The nanobody covered a patch of Vibrio heat-responsive suppressor HrsA made of loops, parts of helices and a little strand, where charged and nonpolar side chains lay close together. Structures and effects alike were computed, with nothing measured in a lab. Numbering ran sequentially along each chain, rather than by an antibody scheme.

Target: MLSKLFKGLIGGESLPIFNSTHVLMDDSSKTRDEALQFIANELFNRNYISNPDKFLEDLIARESTDSTGFKDGIATPHAKSKQVKNASIWVVRFSNPIPWETMDNSDVQTVIALSIPNKGSENVMKSLIAISRANMKAEFRDILKNAESDTVATEIDRVLGGVI

Starting nanobody: EVQLQASGGGLVQAGGSLRLSCAASRSLEGIFSTGWYRQAPGKQRELVASIRSSGKTDYPDSVKGRFAISRDNAENTVYLQMNSLKPEDTAVYYCNTRNIADEEFWGQGTQVTVSS

Predicted structure:
């Protein structure tokens, strides 16, 4: 446990793509772009991206090509961006339901978001596809929305076990 | 990886109808968008219909009101209903899908010929 946290804090080693500290609560966002801004700021503050405003622009641009809103309160915001220093996955839960273009007209309660580097991103792109397939299962969506962070981490590891 | 098979093309008189089918090797439910494109000789390939993962559809003005895209998730198939066909609709029609990672997969074309 301490070695995982220590590796992330010293910055001289590869930051983890996902662990239980990547399960966050956003108590203030009320719109999609505010939610995307929260994600960009968190990733910047944790050294996964180099410029939060530029990464936000990339997230918004990705949404405009085809919404990442799914169903049952889930979305998968992501961007392949030159701002990404390290690939990462985040689960963000919102206290306020977020309006988002979705297949069932639901507001988004939880996202699983990805930062994808421009180079060497094949495994991260496979991870995105694996996550989007897992979202087809109600059990997986319930874990993202409601489970304790260690349980979320175990489930994400299971879903990504053959991909990374 | 998604394999796509487009079918349903043929020869039809102006004013007639055809339904094109795009059968996918994997489920299209919720995570793919699908488009129909056409290419006439000497012209660039152009979009004629799309259906997003949300179910929203889009059409260029040249076919709006005449073409309708729909999705059957149980059969992993997307359809293009083409009505009131004109000789100008003569082209090879292609379907594609795009997954959430922006990877595109294209089917083989199917010829639609509209006689005057």
């Amino acid at each position: 446990m301490l070695s995982k946290l220590f590796k992330g804090l010293i910055g001289g080693e590869s930051l983890p793509i996902f662990n239980s500290t990547h399960v966050l609560m956003d108590d203030s966002s009320k719109t999609r772009d505010e939610a995307l801004q929260f994600i960009a700021n968190e990733l910047f503050n944790r050294n996964y991206i180099s410029n939060p405003d530029k990464f936000l622009e990339d997230l918004i641009a990705r949404e405009s090509t085809d919404s990442t809103g799914f169903k049952d309160g889930i979305a998968t915001p992501h961007a392949k961006s030159k701002q990404v220093k390290n690939a990462s996955i985040w689960v963000v839960r919102f206290s306020n339901p977020i309006p988002w273009e979705t297949m069932d007209n639901s507001d988004v309660q939880t996202v699983i978001a990805l930062s994808i580097p421009n180079k060497g991103s094949e495994n991260v792109m496979k991870s995105l596809i694996a996550i989007s397939r897992a979202n087809m299962k109600a059990e997986f969506r319930d874990i993202l929305k409601n489970a304790e962070s260690d349980t979320v981490a175990t489930e994400i590891d299971r879903v990504l076990g053959g991909v990374i | 990886e998604v394999q796509l098979q487009a079918s349903g093309g043929g020869l039809v008189q102006a004013g007639g109808s055809l339904r094109l089918s795009c059968a996918a090797s994997r489920s299209l439910e919720g995570i793919f968008s699908t488009g129909w494109y056409r290419q006439a000789p000497g012209k660039q390939r152009e979009l004629v219909a799309s259906i997003r993962s949300s179910g929203k559809t889009d059409y260029p003005d040249s076919v709006k009101g005449r073409f309708a895209i729909s999705r059957d998730n149980a059969e992993n198939t997307v359809y293009l209903q083409m009505n009131s066909l004109k000789p100008e609709d003569t082209a090879v029609y292609y379907c594609n899908t795009r997954n959430i990672a922006d990877e595109e997969f294209w089917g083989q074309g199917t010829q639609v010929t509209v006689s005057s």

At the start, the binder's CDR1 rested on target S132 and M136, and CDR2 met target E101. In CDR3, I100 and A101 lay against target H78, L128 and I129.

The first swap, S33D, replaced a CDR1 serine that grazed target D66. Predicted affinity fell. No reliable pose emerged, but an aspartate so near D66 would probably be repelled.

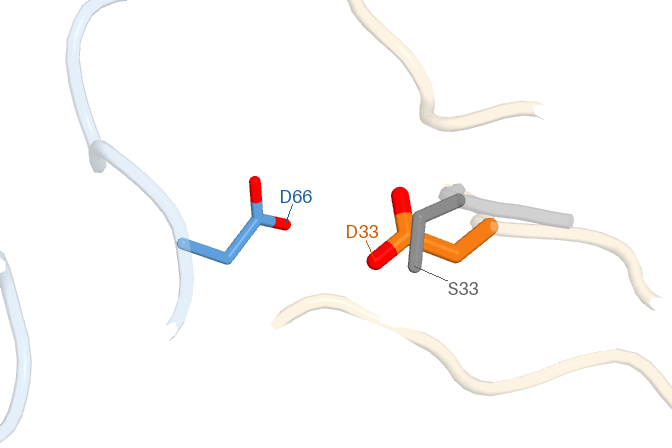
S33D beside target D66, with the old side chain gray, the new one orange and target residues blue. Throughout, dashed lines are the polar contacts of just the one model drawn; a bond that most other predictions lack is treated as absent in the text.

S54R, in CDR2, changed a serine hydrogen-bonded to target E101. The variant came out behind the starting design in the prediction. Its pose was uncertain, though arginine may have been too long for this spot despite its complementary charge.

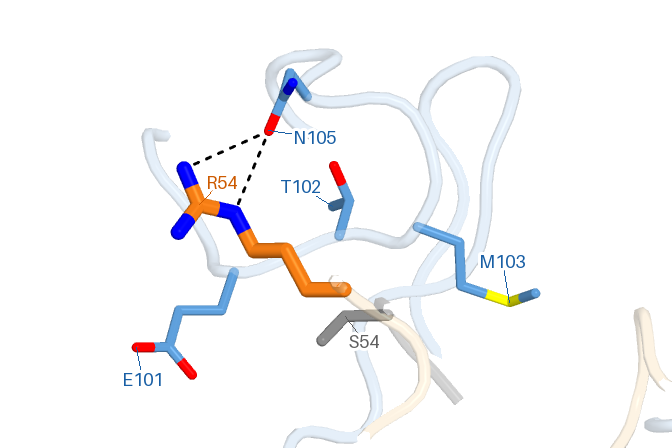
S54R with target E101, T102, M103 and N105.

F32D replaced a CDR1 phenylalanine that had no consistent target contact. The predicted effect was strongly negative, and the binder could not be placed with confidence. Losing a ring that supported the loop, or adding an acid near target D66, might have been responsible.

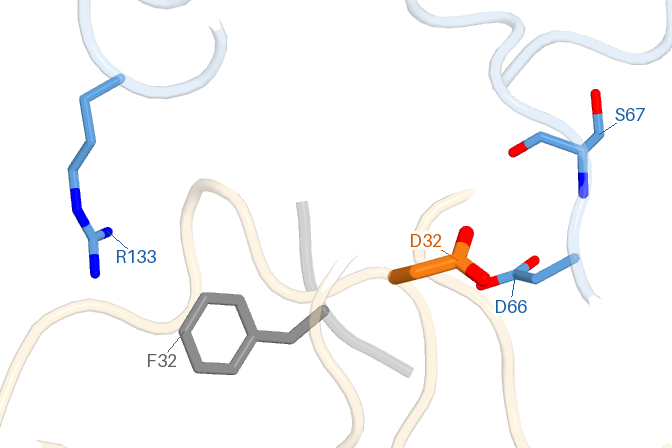
F32D laid onto the earlier design's pose, with target D66, S67 and R133.

G30E gave a side chain to a CDR1 position that only brushed target F70 and M103. Predicted affinity rose, and this variant became the current lead. The glutamate formed a salt bridge with target R133 and packed against M136, so the gain likely came from reaching a positive charge that glycine could not.

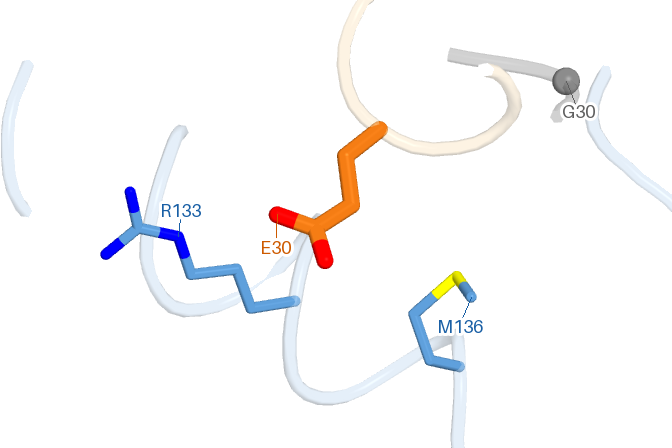
G30E with target R133 and M136, the old binder laid onto the new pose.

S54T added a methyl group to the serine that bonded to and rested against target E101. The prediction was essentially unchanged, and the swap was not kept. Threonine preserved the hydrogen bond and also touched target T102, while binder R52 lost its salt bridge to E101. The small hydroxyl side chains seemed interchangeable.

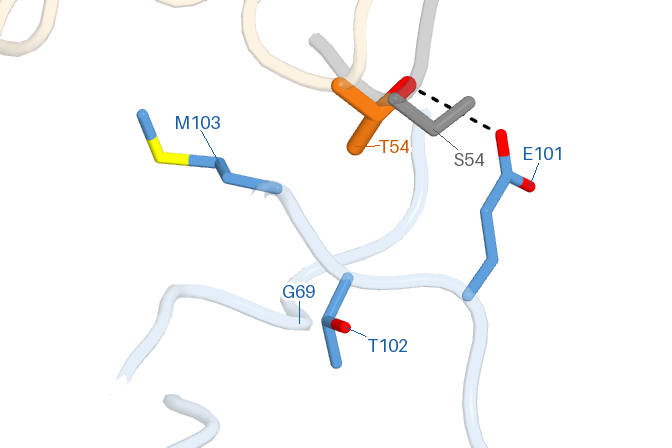
S54T with target G69, E101, T102 and M103.

I100T altered a CDR3 residue that packed against target T68, H78 and L128 and made backbone hydrogen bonds with R62 and H78. The swap was expected to hurt. Threonine kept those bonds and the L128 contact, and added a hydrogen bond to target S132, but no longer packed against T68 or H78. The polar bond apparently could not replace isoleucine's nonpolar bulk.

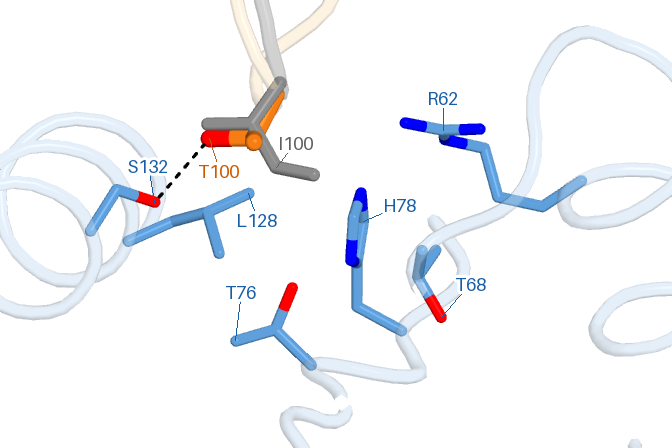
I100T among target R62, T68, H78, L128 and S132.

Next door, N99I replaced an asparagine in faint contact with target I129. Predicted affinity dropped below that of the current lead. Isoleucine settled against I129, and binder D102 gained contact with target R62, so the contacts did not explain the decline.

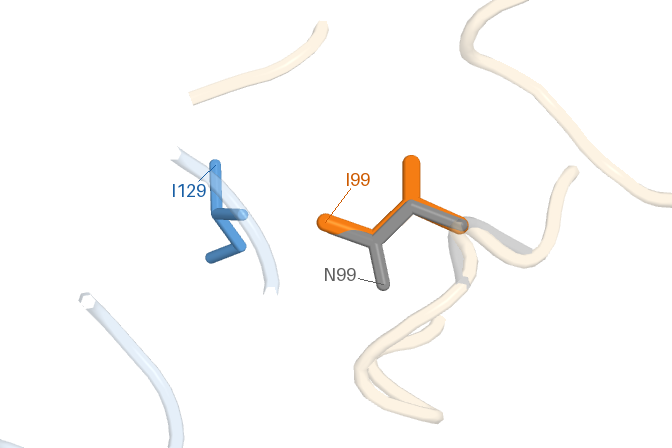
N99I beside target I129.

F32W enlarged the CDR1 ring, which in the current lead skimmed target D66 and S67. The predicted effect was neutral, and phenylalanine stayed. Tryptophan spread over target D66, T68, F70 and M103 and hydrogen-bonded to the S67 backbone, yet the broader contact brought no evident benefit.

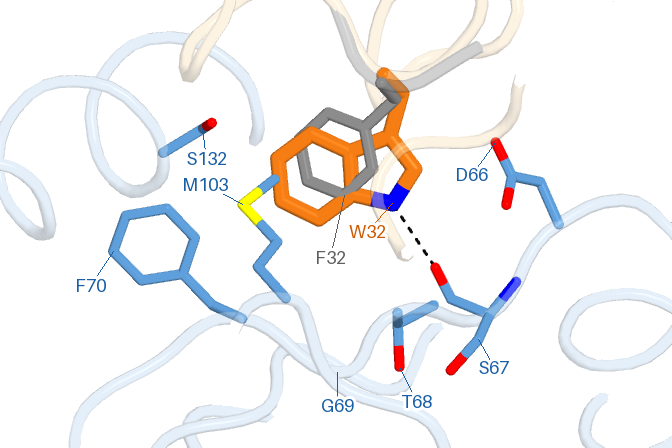
F32W with target D66, S67, T68, F70 and M103.

S54P put proline in place of the serine bonded to target E101. This variant came out behind in the prediction. Proline lay against target E101 and M103, and binder R52 gained a hydrogen bond to the backbone of target T65. The missing hydroxyl, which threonine had retained, was a likely cause, perhaps along with a stiffer loop.

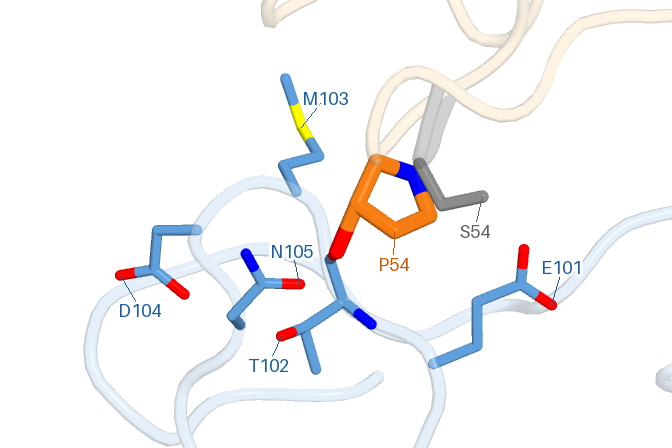
S54P with target E101, T102 and M103.

F32I exchanged the ring at the edge of target D66 and S67 for a branched chain. Predicted affinity held level, so the current lead stood. Isoleucine rested against D66, suggesting that the position did not need to be aromatic.

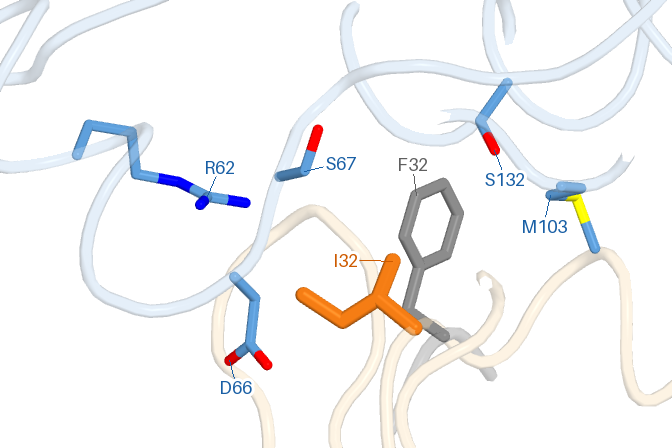
F32I with target R62, D66, S67 and M103.

F32Y added a hydroxyl to the same phenylalanine, with its light touch on target D66 and S67. It was expected neither to help nor to hurt, and was set aside. Tyrosine leaned on target M103. Taken together, the swaps here suggested that a bulky, uncharged side chain mattered more than its particular contacts.

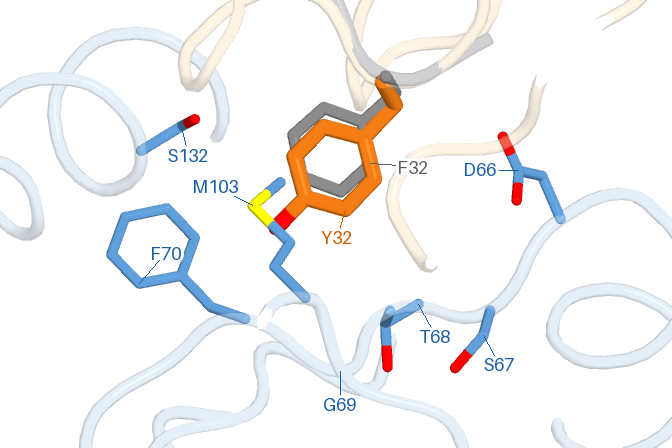
F32Y with target D66, S67, F70 and M103.

S33R/S53N/K56R combined a CDR1 swap with two in CDR2. Beforehand, S33 grazed target D66, S53 packed against target M103, and K56 hardly reached target E101. The variant came out ahead in the prediction and became the current lead. R33 packed against D66 and formed a salt bridge with it, N53 stayed on M103, and R56 paired with E101. Binder R52 moved its salt bridge from E101 to D66. Better charge pairing across both acids probably helped, although the gain could not be assigned to any one swap.

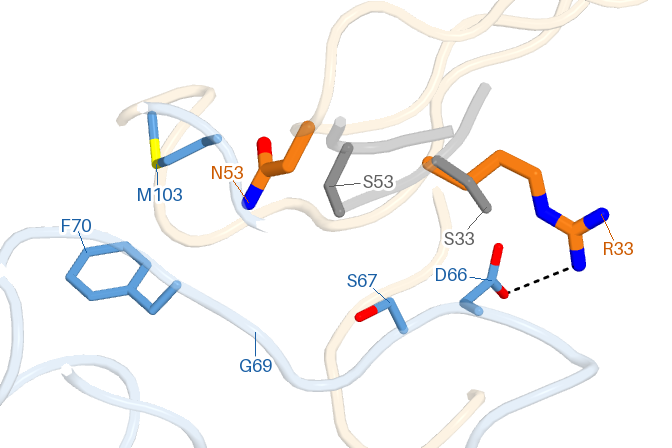
S33R/S53N with target D66, S67, F70 and M103.

S54T was then tried in this background, where serine still bonded to and lay against target E101. Predicted affinity hardly moved, and serine was retained. Threonine again kept the bond and reached target T102, while binder R33 lost its packing against target D66. The preserved hydroxyl likely accounted for the tolerance.

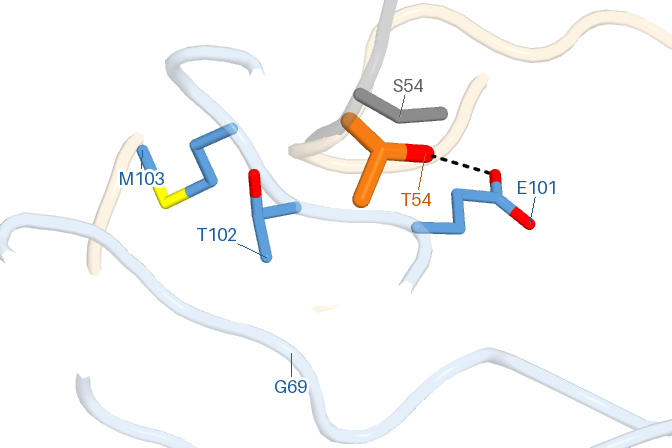
S54T in the new background, with target E101, T102 and M103.

R52S removed the CDR2 arginine that now formed a salt bridge with target D66. The variant came out even in the prediction and was not carried forward. Serine scarcely reached target D66 or E101, but binder R33 and R56 may have been enough to serve those acids.

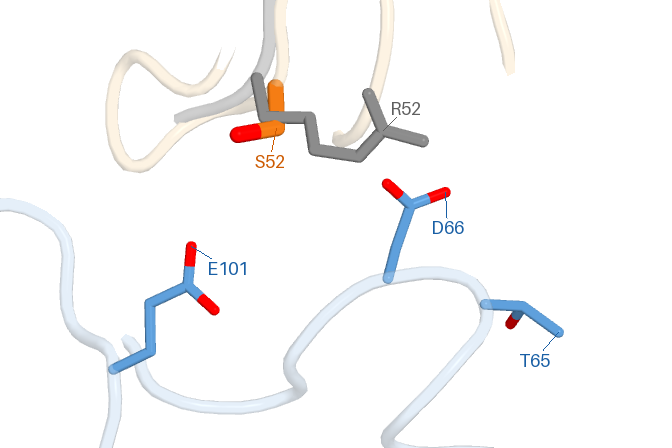
R52S with target T65, D66 and E101.

R33I replaced the other arginine paired with target D66, which also packed against it. The predicted effect was negative. Isoleucine made only glancing contact with D66; elsewhere, binder F32 gained contact with target S67 and binder I100 lost it with target S132. Together with S33D, this pointed to a preference for positive charge at position 33.

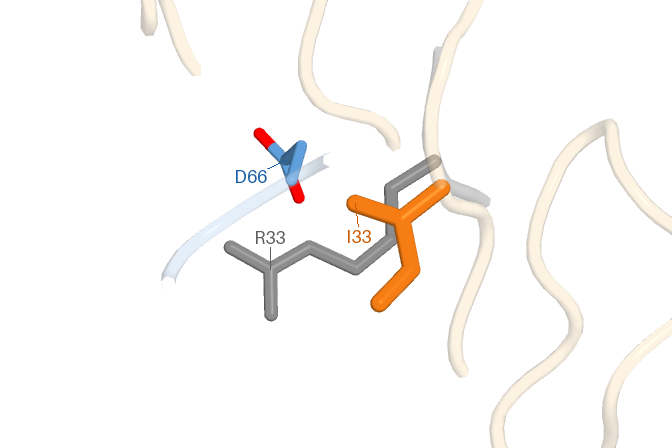
R33I beside target D66.

I31F changed a CDR1 isoleucine that had rested on target S132 at the start but had no lasting contact in the current lead. The swap was expected to help, and the variant became the current lead. Phenylalanine made no consistent target contact either, so the interface offered no explanation. An effect on the loop's shape was one possibility.

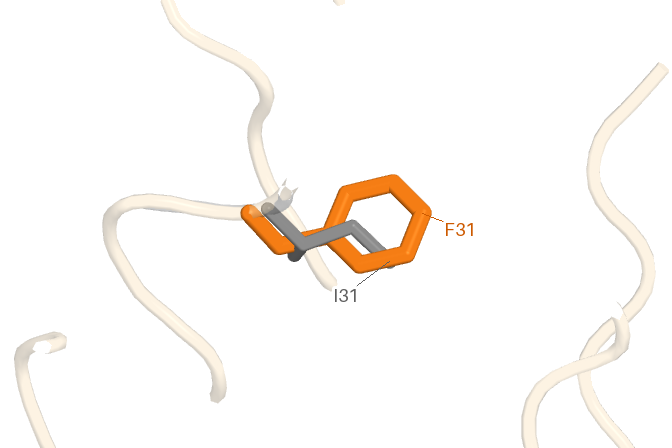
I31F, with no target residue close enough to be drawn.

E30Q/S54E/R56K changed three polar contacts at once. Binder E30 packed against and paired with target R133, S54 hydrogen-bonded to target E101, and R56 formed a salt bridge with E101. Predicted affinity fell sharply. Q30 only brushed target S132, R133 and M136, E54 pressed its negative charge against E101, and K56 had no stable contact. Binder F32 gained packing on target D66 and binder D102 left that acid's vicinity, evidently without compensating. The lost salt bridges and new repulsion were plausible causes, but their shares could not be separated.

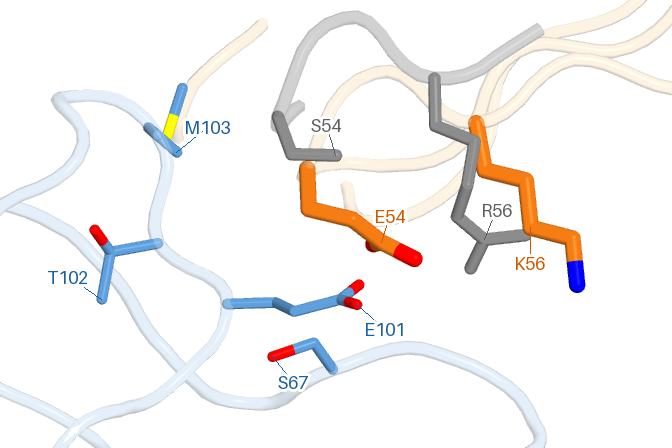
S54E/R56K with target S67, E101, T102 and M103.

The best design overall carried G30E/I31F/S33R/S53N/K56R. It came out far ahead of the start in the prediction, with a confidently modelled interface.

Final nanobody: EVQLQASGGGLVQAGGSLRLSCAASRSLEEFFRTGWYRQAPGKQRELVASIRNSGRTDYPDSVKGRFAISRDNAENTVYLQMNSLKPEDTAVYYCNTRNIADEEFWGQGTQVTVSS

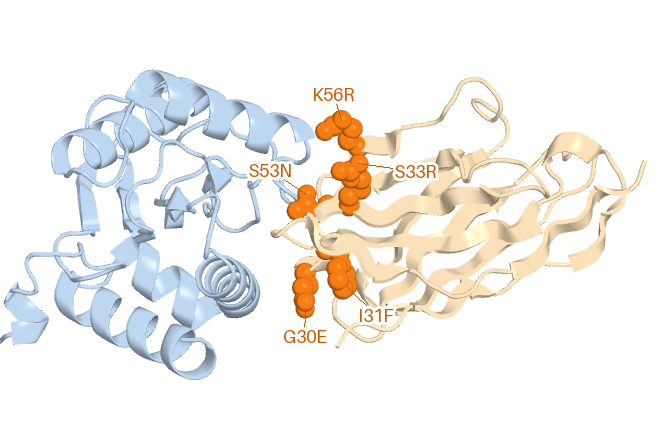
The final complex, with the target pale blue, the binder pale orange and side chains that differ from the start as orange spheres.

For this target, the predictions favored charge pairing alongside nonpolar packing. They favored glutamate at binder position 30 for target R133, arginine at 33 for target D66, and a small hydroxyl side chain at 54 for target E101. Arginine at 56 also paired with E101, though it was never tested alone, while the salt bridge from 52 appeared dispensable. In CDR3, isoleucine was preferred to threonine at 100, against target T68, H78, L128 and S132. Position 32 accepted several bulky, uncharged residues, and phenylalanine was favored at 31 for unclear reasons. Binder E29, on target F70, K71, M103 and M136, and binder A101, on target I129, also carried the final interface but were never varied.

The predictions argued against acids at 32 or 33 near target D66, and probably at 54 beside target E101. They also disfavored arginine or proline at 54 and isoleucine at 33 or 99. Added contact alone did not reliably raise predicted affinity.